Side-chain swaps in a minibinder against MazF

The starting design is a 76-residue helical minibinder set against MazF, a bacterial mRNA interferase. All structures and outcomes here come from a prediction model and have not been tested experimentally.

Target sequence: MVKRGDIISAVLPGDYGKPRPVLVVQSDLFDQHPSVTVLPITSHMVDAPLFRLSLDPERTGLNRPSQVMIDKATTIARKRLVQPIGRMPEDDMLRLNRLLAVFMGIVT

Starting binder sequence: SDEVVLKMLETSEQESPDDARLGLFINRDIYVEYAKGNKEIRERAIKIARKLIEEAKKEGDEEAEKGVEKILKKLQ

The predicted pose of the binder on its target:
Amino acid sequence: MVKRGDIISAVLPGDYGKPRPVLVVQSDLFDQHPSVTVLPITSHMVDAPLFRLSLDPERTGLNRPSQVMIDKATTIARKRLVQPIGRMPEDDMLRLNRLLAVFMGIVT
Amino acid sequence: SDEVVLKMLETSEQESPDDARLGLFINRDIYVEYAKGNKEIRERAIKIARKLIEEAKKEGDEEAEKGVEKILKKLQ
């Protein structure tokens, strides 16, 4: 069962068939919903602290230092999730929650 | 706000083609809307879209090329 904080390989519509790691950010209260909201992960590092959260491969199961792209949330069918990679550490998830809330206008 | 969208464009200019293309697709409605009221946003978004079209042509990726062309038309 896919849970919030899971890192999973997926093919996103804007990637035109190329898989990438994604972070599940949808609440587990909605785990029966046929879609899932995710944030893409990239290994191409950019200095953009409002839009990027850096992840340690040693703590996440990723192969390389990577960043979650906060400003590129997308909702996809659950069947597009292909292969489990790892999980987000709890402390990184707290930092992510803050950045996402700021981006989405939930906090001022 | 225009300043946040300009920061999104600034980030996109530094990204890999794959990351920039994903961002352009996801945020296409935001870029089109803000381009109507801000010339700098329009010009920078158009430049990114044109670069991504050329990268897609170079790789022979017709689906990506057509997808970005649709967005480019809306920016103009």

The binder's first helix lies against target V46, A48 and F51. The following loop and second helix bring acidic side chains to target K18, R20, R52 and K72, while the fourth helix reaches target Y16. Swapped residues are always the binder's, and each variant is compared with the working design, the best so far.

1. E63→F/A64→Y/V68→I alters the fourth helix, where A64 rests on target Y16 and the other two only graze it. The model says these swaps greatly weaken the interface. No reliable pose emerges, perhaps because the larger side chains crowd the tyrosine.

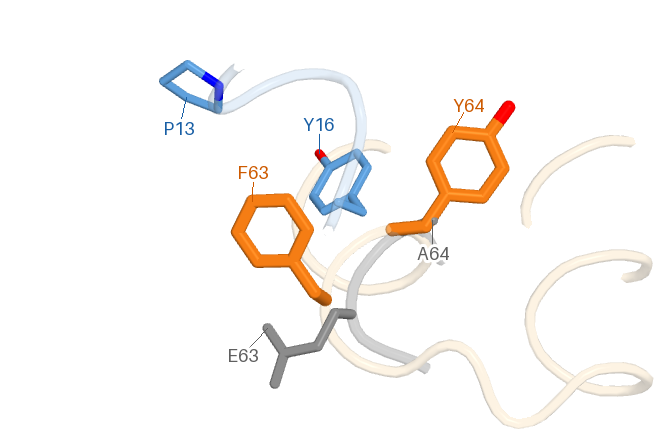
A64→Y and E63→F near target P13 and Y16, overlaid on the earlier pose, with old side chains gray, new ones orange and target residues blue. These views use one predicted model apiece and draw its polar contacts as dashes; the description keeps to bonds found in a majority of the models.

2. M8→F/R21→F/I26→R replaces residues touching target F51, Y16 and K72, respectively; R21 also lies near the like-charged target K18. Here the swaps lower predicted binding. Placement becomes uncertain. R26 might repel target K72, but its effect cannot be separated from the others.

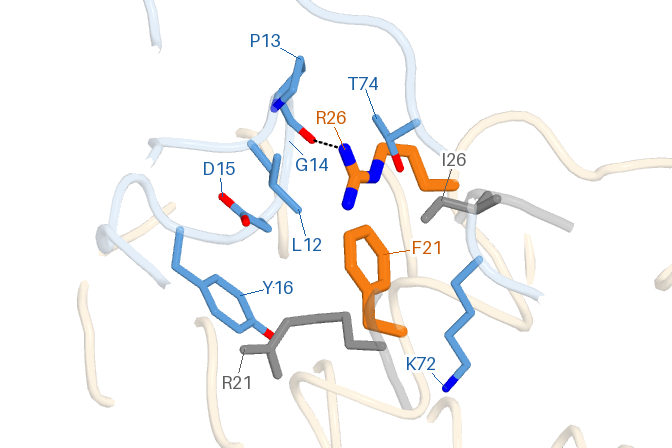
R21→F and I26→R with target P13, Y16 and K72.

3. K7→R changes a first-helix residue lying against target F51. The variant probably binds about as strongly as the working design, and is not adopted. Arginine keeps the contact, suggesting that either long, basic side chain can cover the ring.

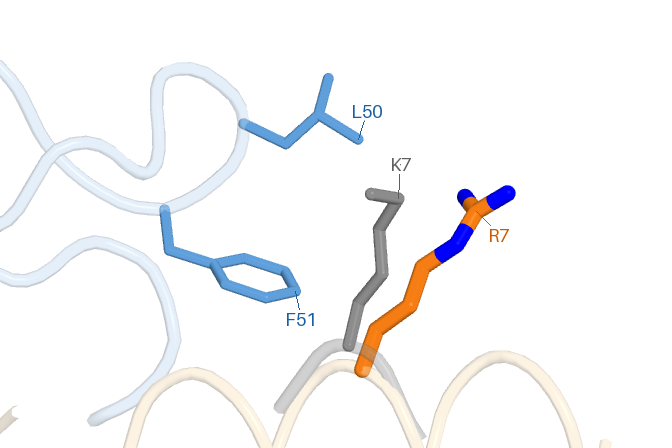
K7→R with target L50 and F51.

4. S16→L replaces a loop serine nestled against target H44. The variant is expected to lose much of its affinity. The model cannot place it confidently; this position may need a small or polar side chain.

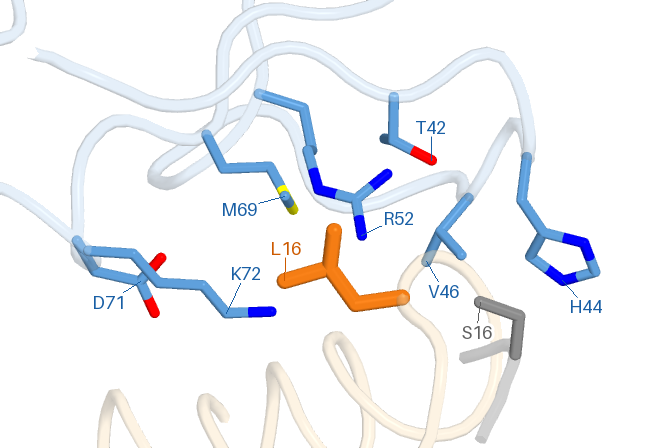
S16→L near target T42, H44 and R52, overlaid on the earlier pose.

5. Q14→L/S16→H/D19→L alters the loop and its flanks. Q14 touches target V46 and makes a backbone hydrogen bond to target H44, which S16 also touches. D19 forms a salt bridge with target R20, hydrogen-bonds to target T42 and, through the backbone, K72, and touches target M69. According to the prediction, the binder becomes far worse at holding the target. No dependable pose remains. Losing the polar contacts of D19 is one plausible cause.

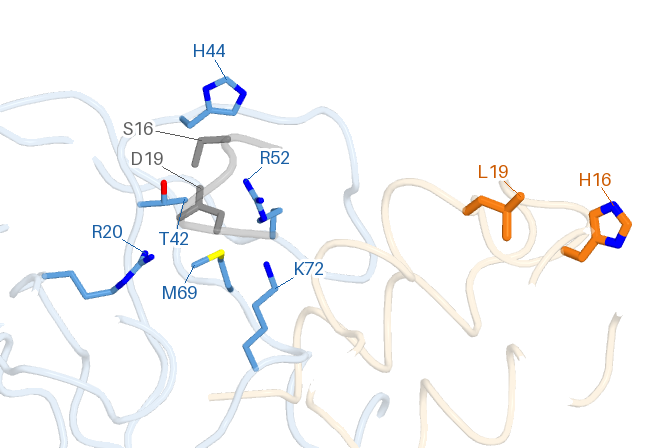
D19→L and S16→H near target R20, T42 and H44, overlaid on the earlier pose.

6. D18→G/D19→E/G67→A changes the aspartates paired with target K18 and R20, and a glycine that skims target Y16. For this variant, predicted affinity falls steeply. Its pose is unresolved. Glycine cannot keep the salt bridge and may loosen the second helix, though no swap is isolated.

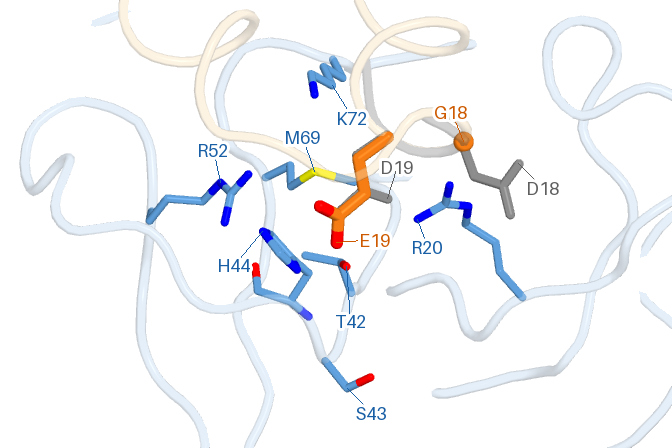
D19→E and D18→G near target R20, T42 and K72, overlaid on the earlier pose.

7. A64→T changes only the alanine on target Y16. The model says this severely weakens the interface, leaving no trustworthy pose. Together with variant 1, this suggests little room for anything larger than alanine.

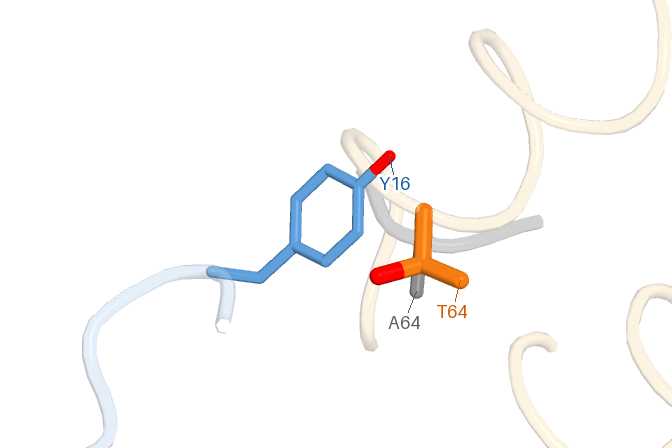
A64→T beside target Y16, overlaid on the earlier pose.

8. F25→H/I26→T alters the second helix, where F25 covers target P13 and G14 and I26 meets target K72. Here the pair raises predicted binding, and the variant becomes the working design. Both new residues keep those contacts. Smaller, more polar side chains may suit the exposed loop backbone and lysine, although their separate contributions are unknown.

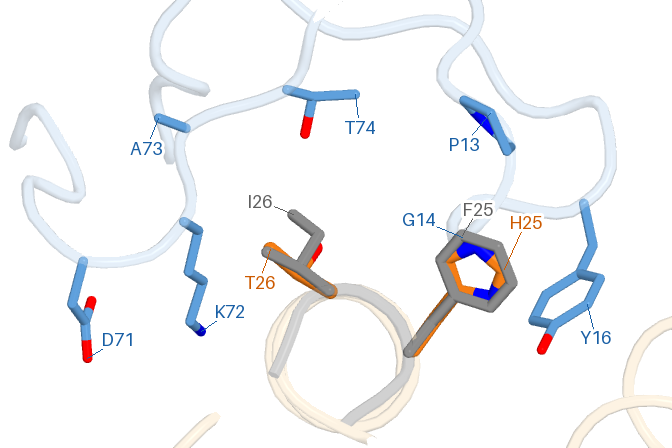
F25→H and I26→T with target P13, G14 and K72.

9. L22→Y/H25→S replaces the leucine seated among target L12, G14, D15, R20 and P40, and the histidine on target P13 and G14. The variant probably binds far less strongly. The model settles on no clear pose. Tyrosine may overfill the site, or serine may leave the target loop uncovered.

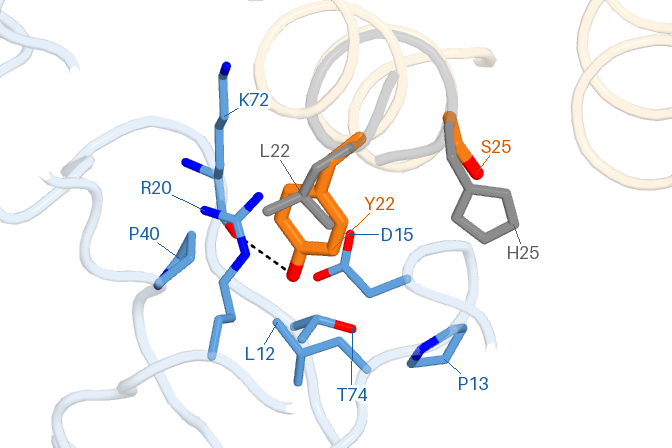
L22→Y and H25→S with target L12, P13, R20 and P40.

10. G23→Q/T26→Y changes two residues facing target K72, the glycine only marginally in contact. The variant is expected to lose a great deal of affinity. Its placement is unreliable, possibly because the added bulk pushes the second helix off the target.

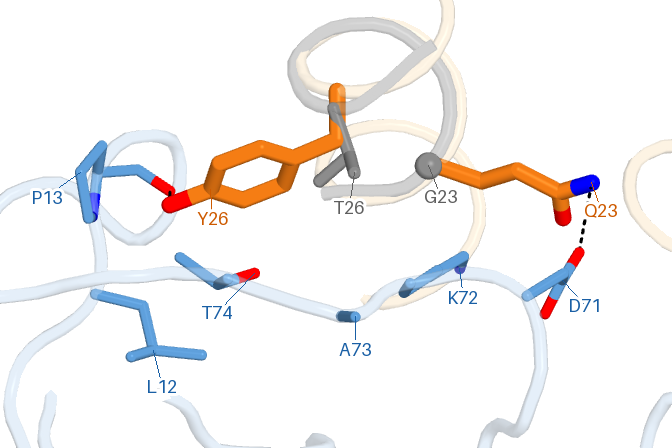
T26→Y and G23→Q with target D71, K72 and T74.

11. L22→E changes only the leucine among target L12, G14, D15, R20 and P40. According to the prediction, the binder becomes worse at holding the target. Glutamate still touches target L12 and hydrogen-bonds to target T74 and the G14 backbone, but sits near the acidic target D15. Binder E59 also loses its salt bridge with target K18. Repulsion and reduced nonpolar contact probably outweigh the new bonds.

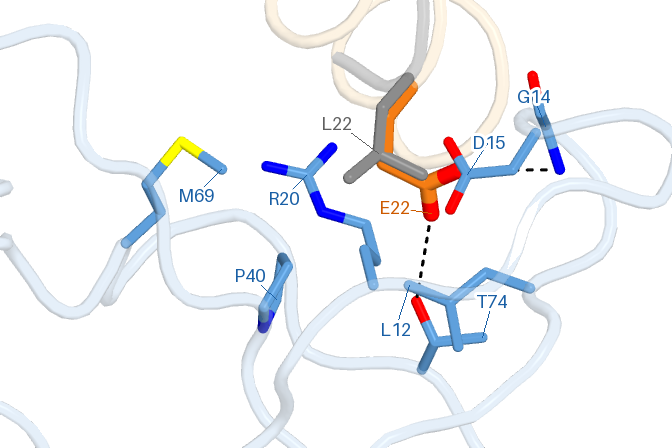
L22→E with target L12, G14, D15 and T74.

12. E15→K reverses the charge of the loop glutamate that bridges target R52 and K72. For this variant, predicted affinity falls sharply. No convincing pose is found, consistent with placing a positive charge between basic residues.

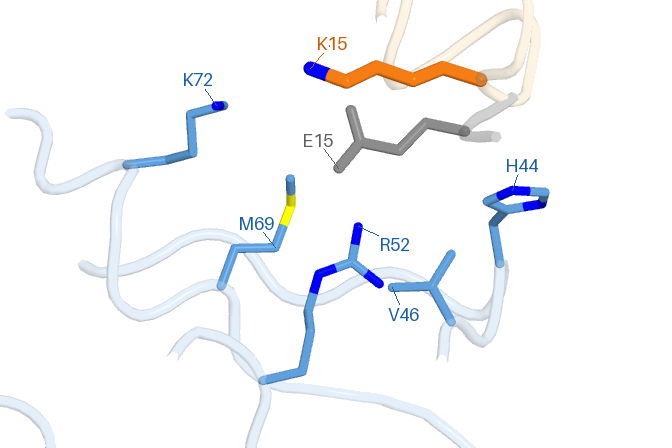
E15→K with target R52 and K72.

13. E15→M puts a neutral side chain at the same bridge between target R52 and K72. The model says this greatly weakens the interface. The pose is again uncertain. Since methionine adds no repulsion, the negative charge itself appears to matter.

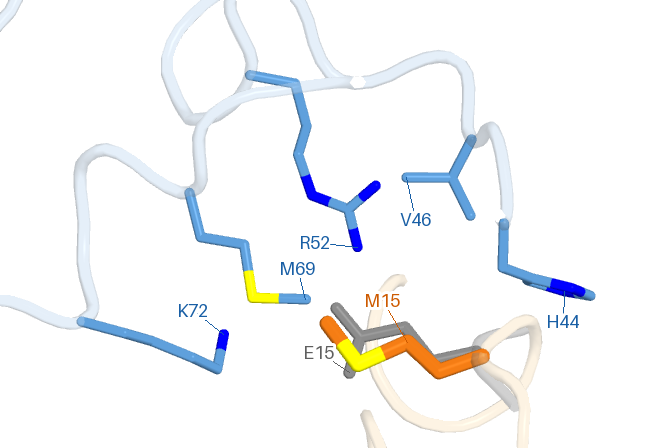
E15→M with target R52 and K72.

14. E33→R/G67→A/Q76→E changes two residues without steady target contact and the glycine that skims target Y16. Here the swaps raise predicted binding, and all three enter the working design. A67 now rests on target Y16, while R33 and E76 still make no lasting contact. The added methyl may improve the fit and steady the helix, but the credit cannot be divided.

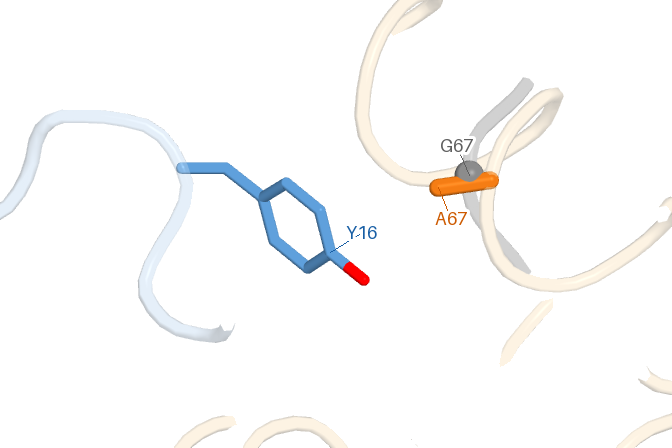
G67→A beside target Y16.

15. D19→E lengthens the aspartate that engages target R20, T42, M69 and K72. The variant probably binds much less strongly. Glutamate keeps all those contacts, yet binder H25 leaves target P13 and binder R21 moves away from target K18. The extra methylene may shift the second helix, which could also have contributed in variant 6.

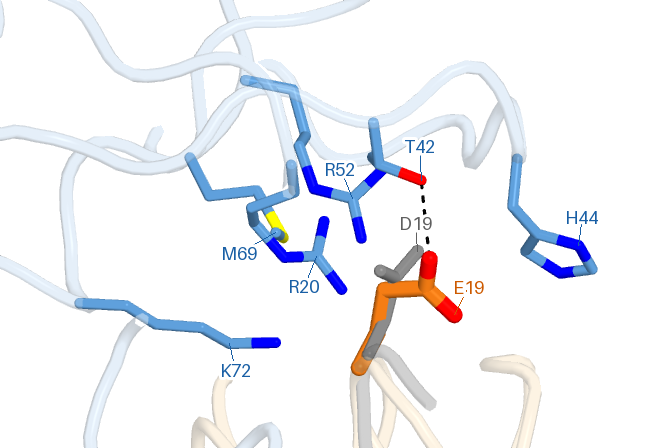
D19→E with target R20, T42, M69 and K72.

16. V4→M/T26→I/R33→E replaces a valine that grazes target F51 and restores two starting residues; T26 touches target K72 and R33 has no steady partner. The variant is expected to lose affinity heavily. M4 and binder T11 now lie against target F51 and I26 still meets target K72, but binder N27 loses a hydrogen bond to the target D71 backbone. That loss may outweigh the added nonpolar contact, though the responsible swap is unknown.

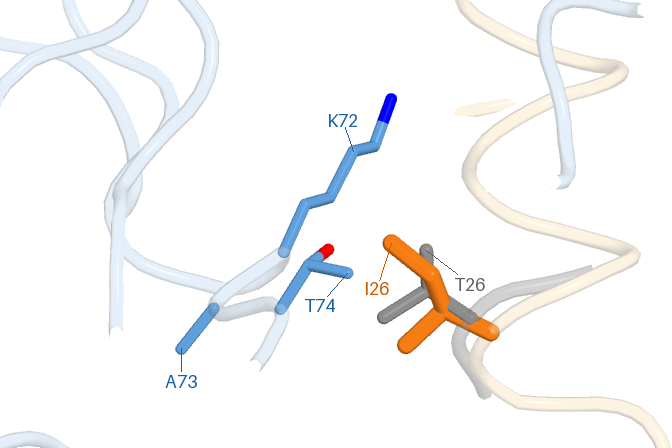
T26→I with target K72, A73 and T74.

17. V4→R changes only the valine at the edge of target F51. According to the prediction, the binder becomes better at holding the target, and the swap is kept. Arginine merely brushes target F51 and V102, so the contacts do not explain the gain.

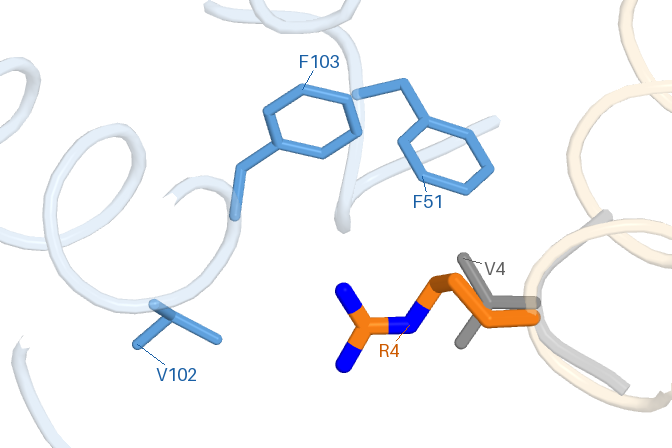
V4→R with target F51, V102 and F103.

Variant 17 is the best design overall, carrying V4→R/F25→H/I26→T/E33→R/G67→A/Q76→E. It is predicted to bind far better than the starting design, and its interface is modelled with confidence.

Final binder sequence: SDERVLKMLETSEQESPDDARLGLHTNRDIYVRYAKGNKEIRERAIKIARKLIEEAKKEGDEEAEKAVEKILKKLE

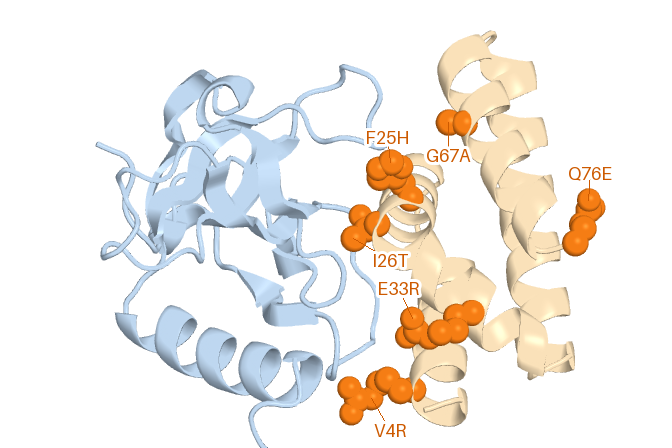
The final complex, with the target pale blue, the binder pale orange and side chains that differ from the start as orange spheres.

Against MazF, the predictions favor an acidic anchor: binder E15 between target R52 and K72, and D19, rather than the longer glutamate, at target R20 and T42. Binder D18 pairs with target K18 but is not tested alone. They also favor leucine at binder position 22, against target L12 and P40, and small side chains at the close approaches: S16 by target H44, and A64 and A67 on target Y16.

At the margins, binder H25 and T26 are favored as a pair over the more hydrophobic originals, with N27 bonding to the target D71 backbone. Near target F51, binder position 7 accepts lysine or arginine, and position 4 favors arginine over valine. The changes to avoid are loss of the negative charge at binder position 15, extra length at 19, an acid at 22, and added bulk at 16 or 64, and possibly at 23 and 26.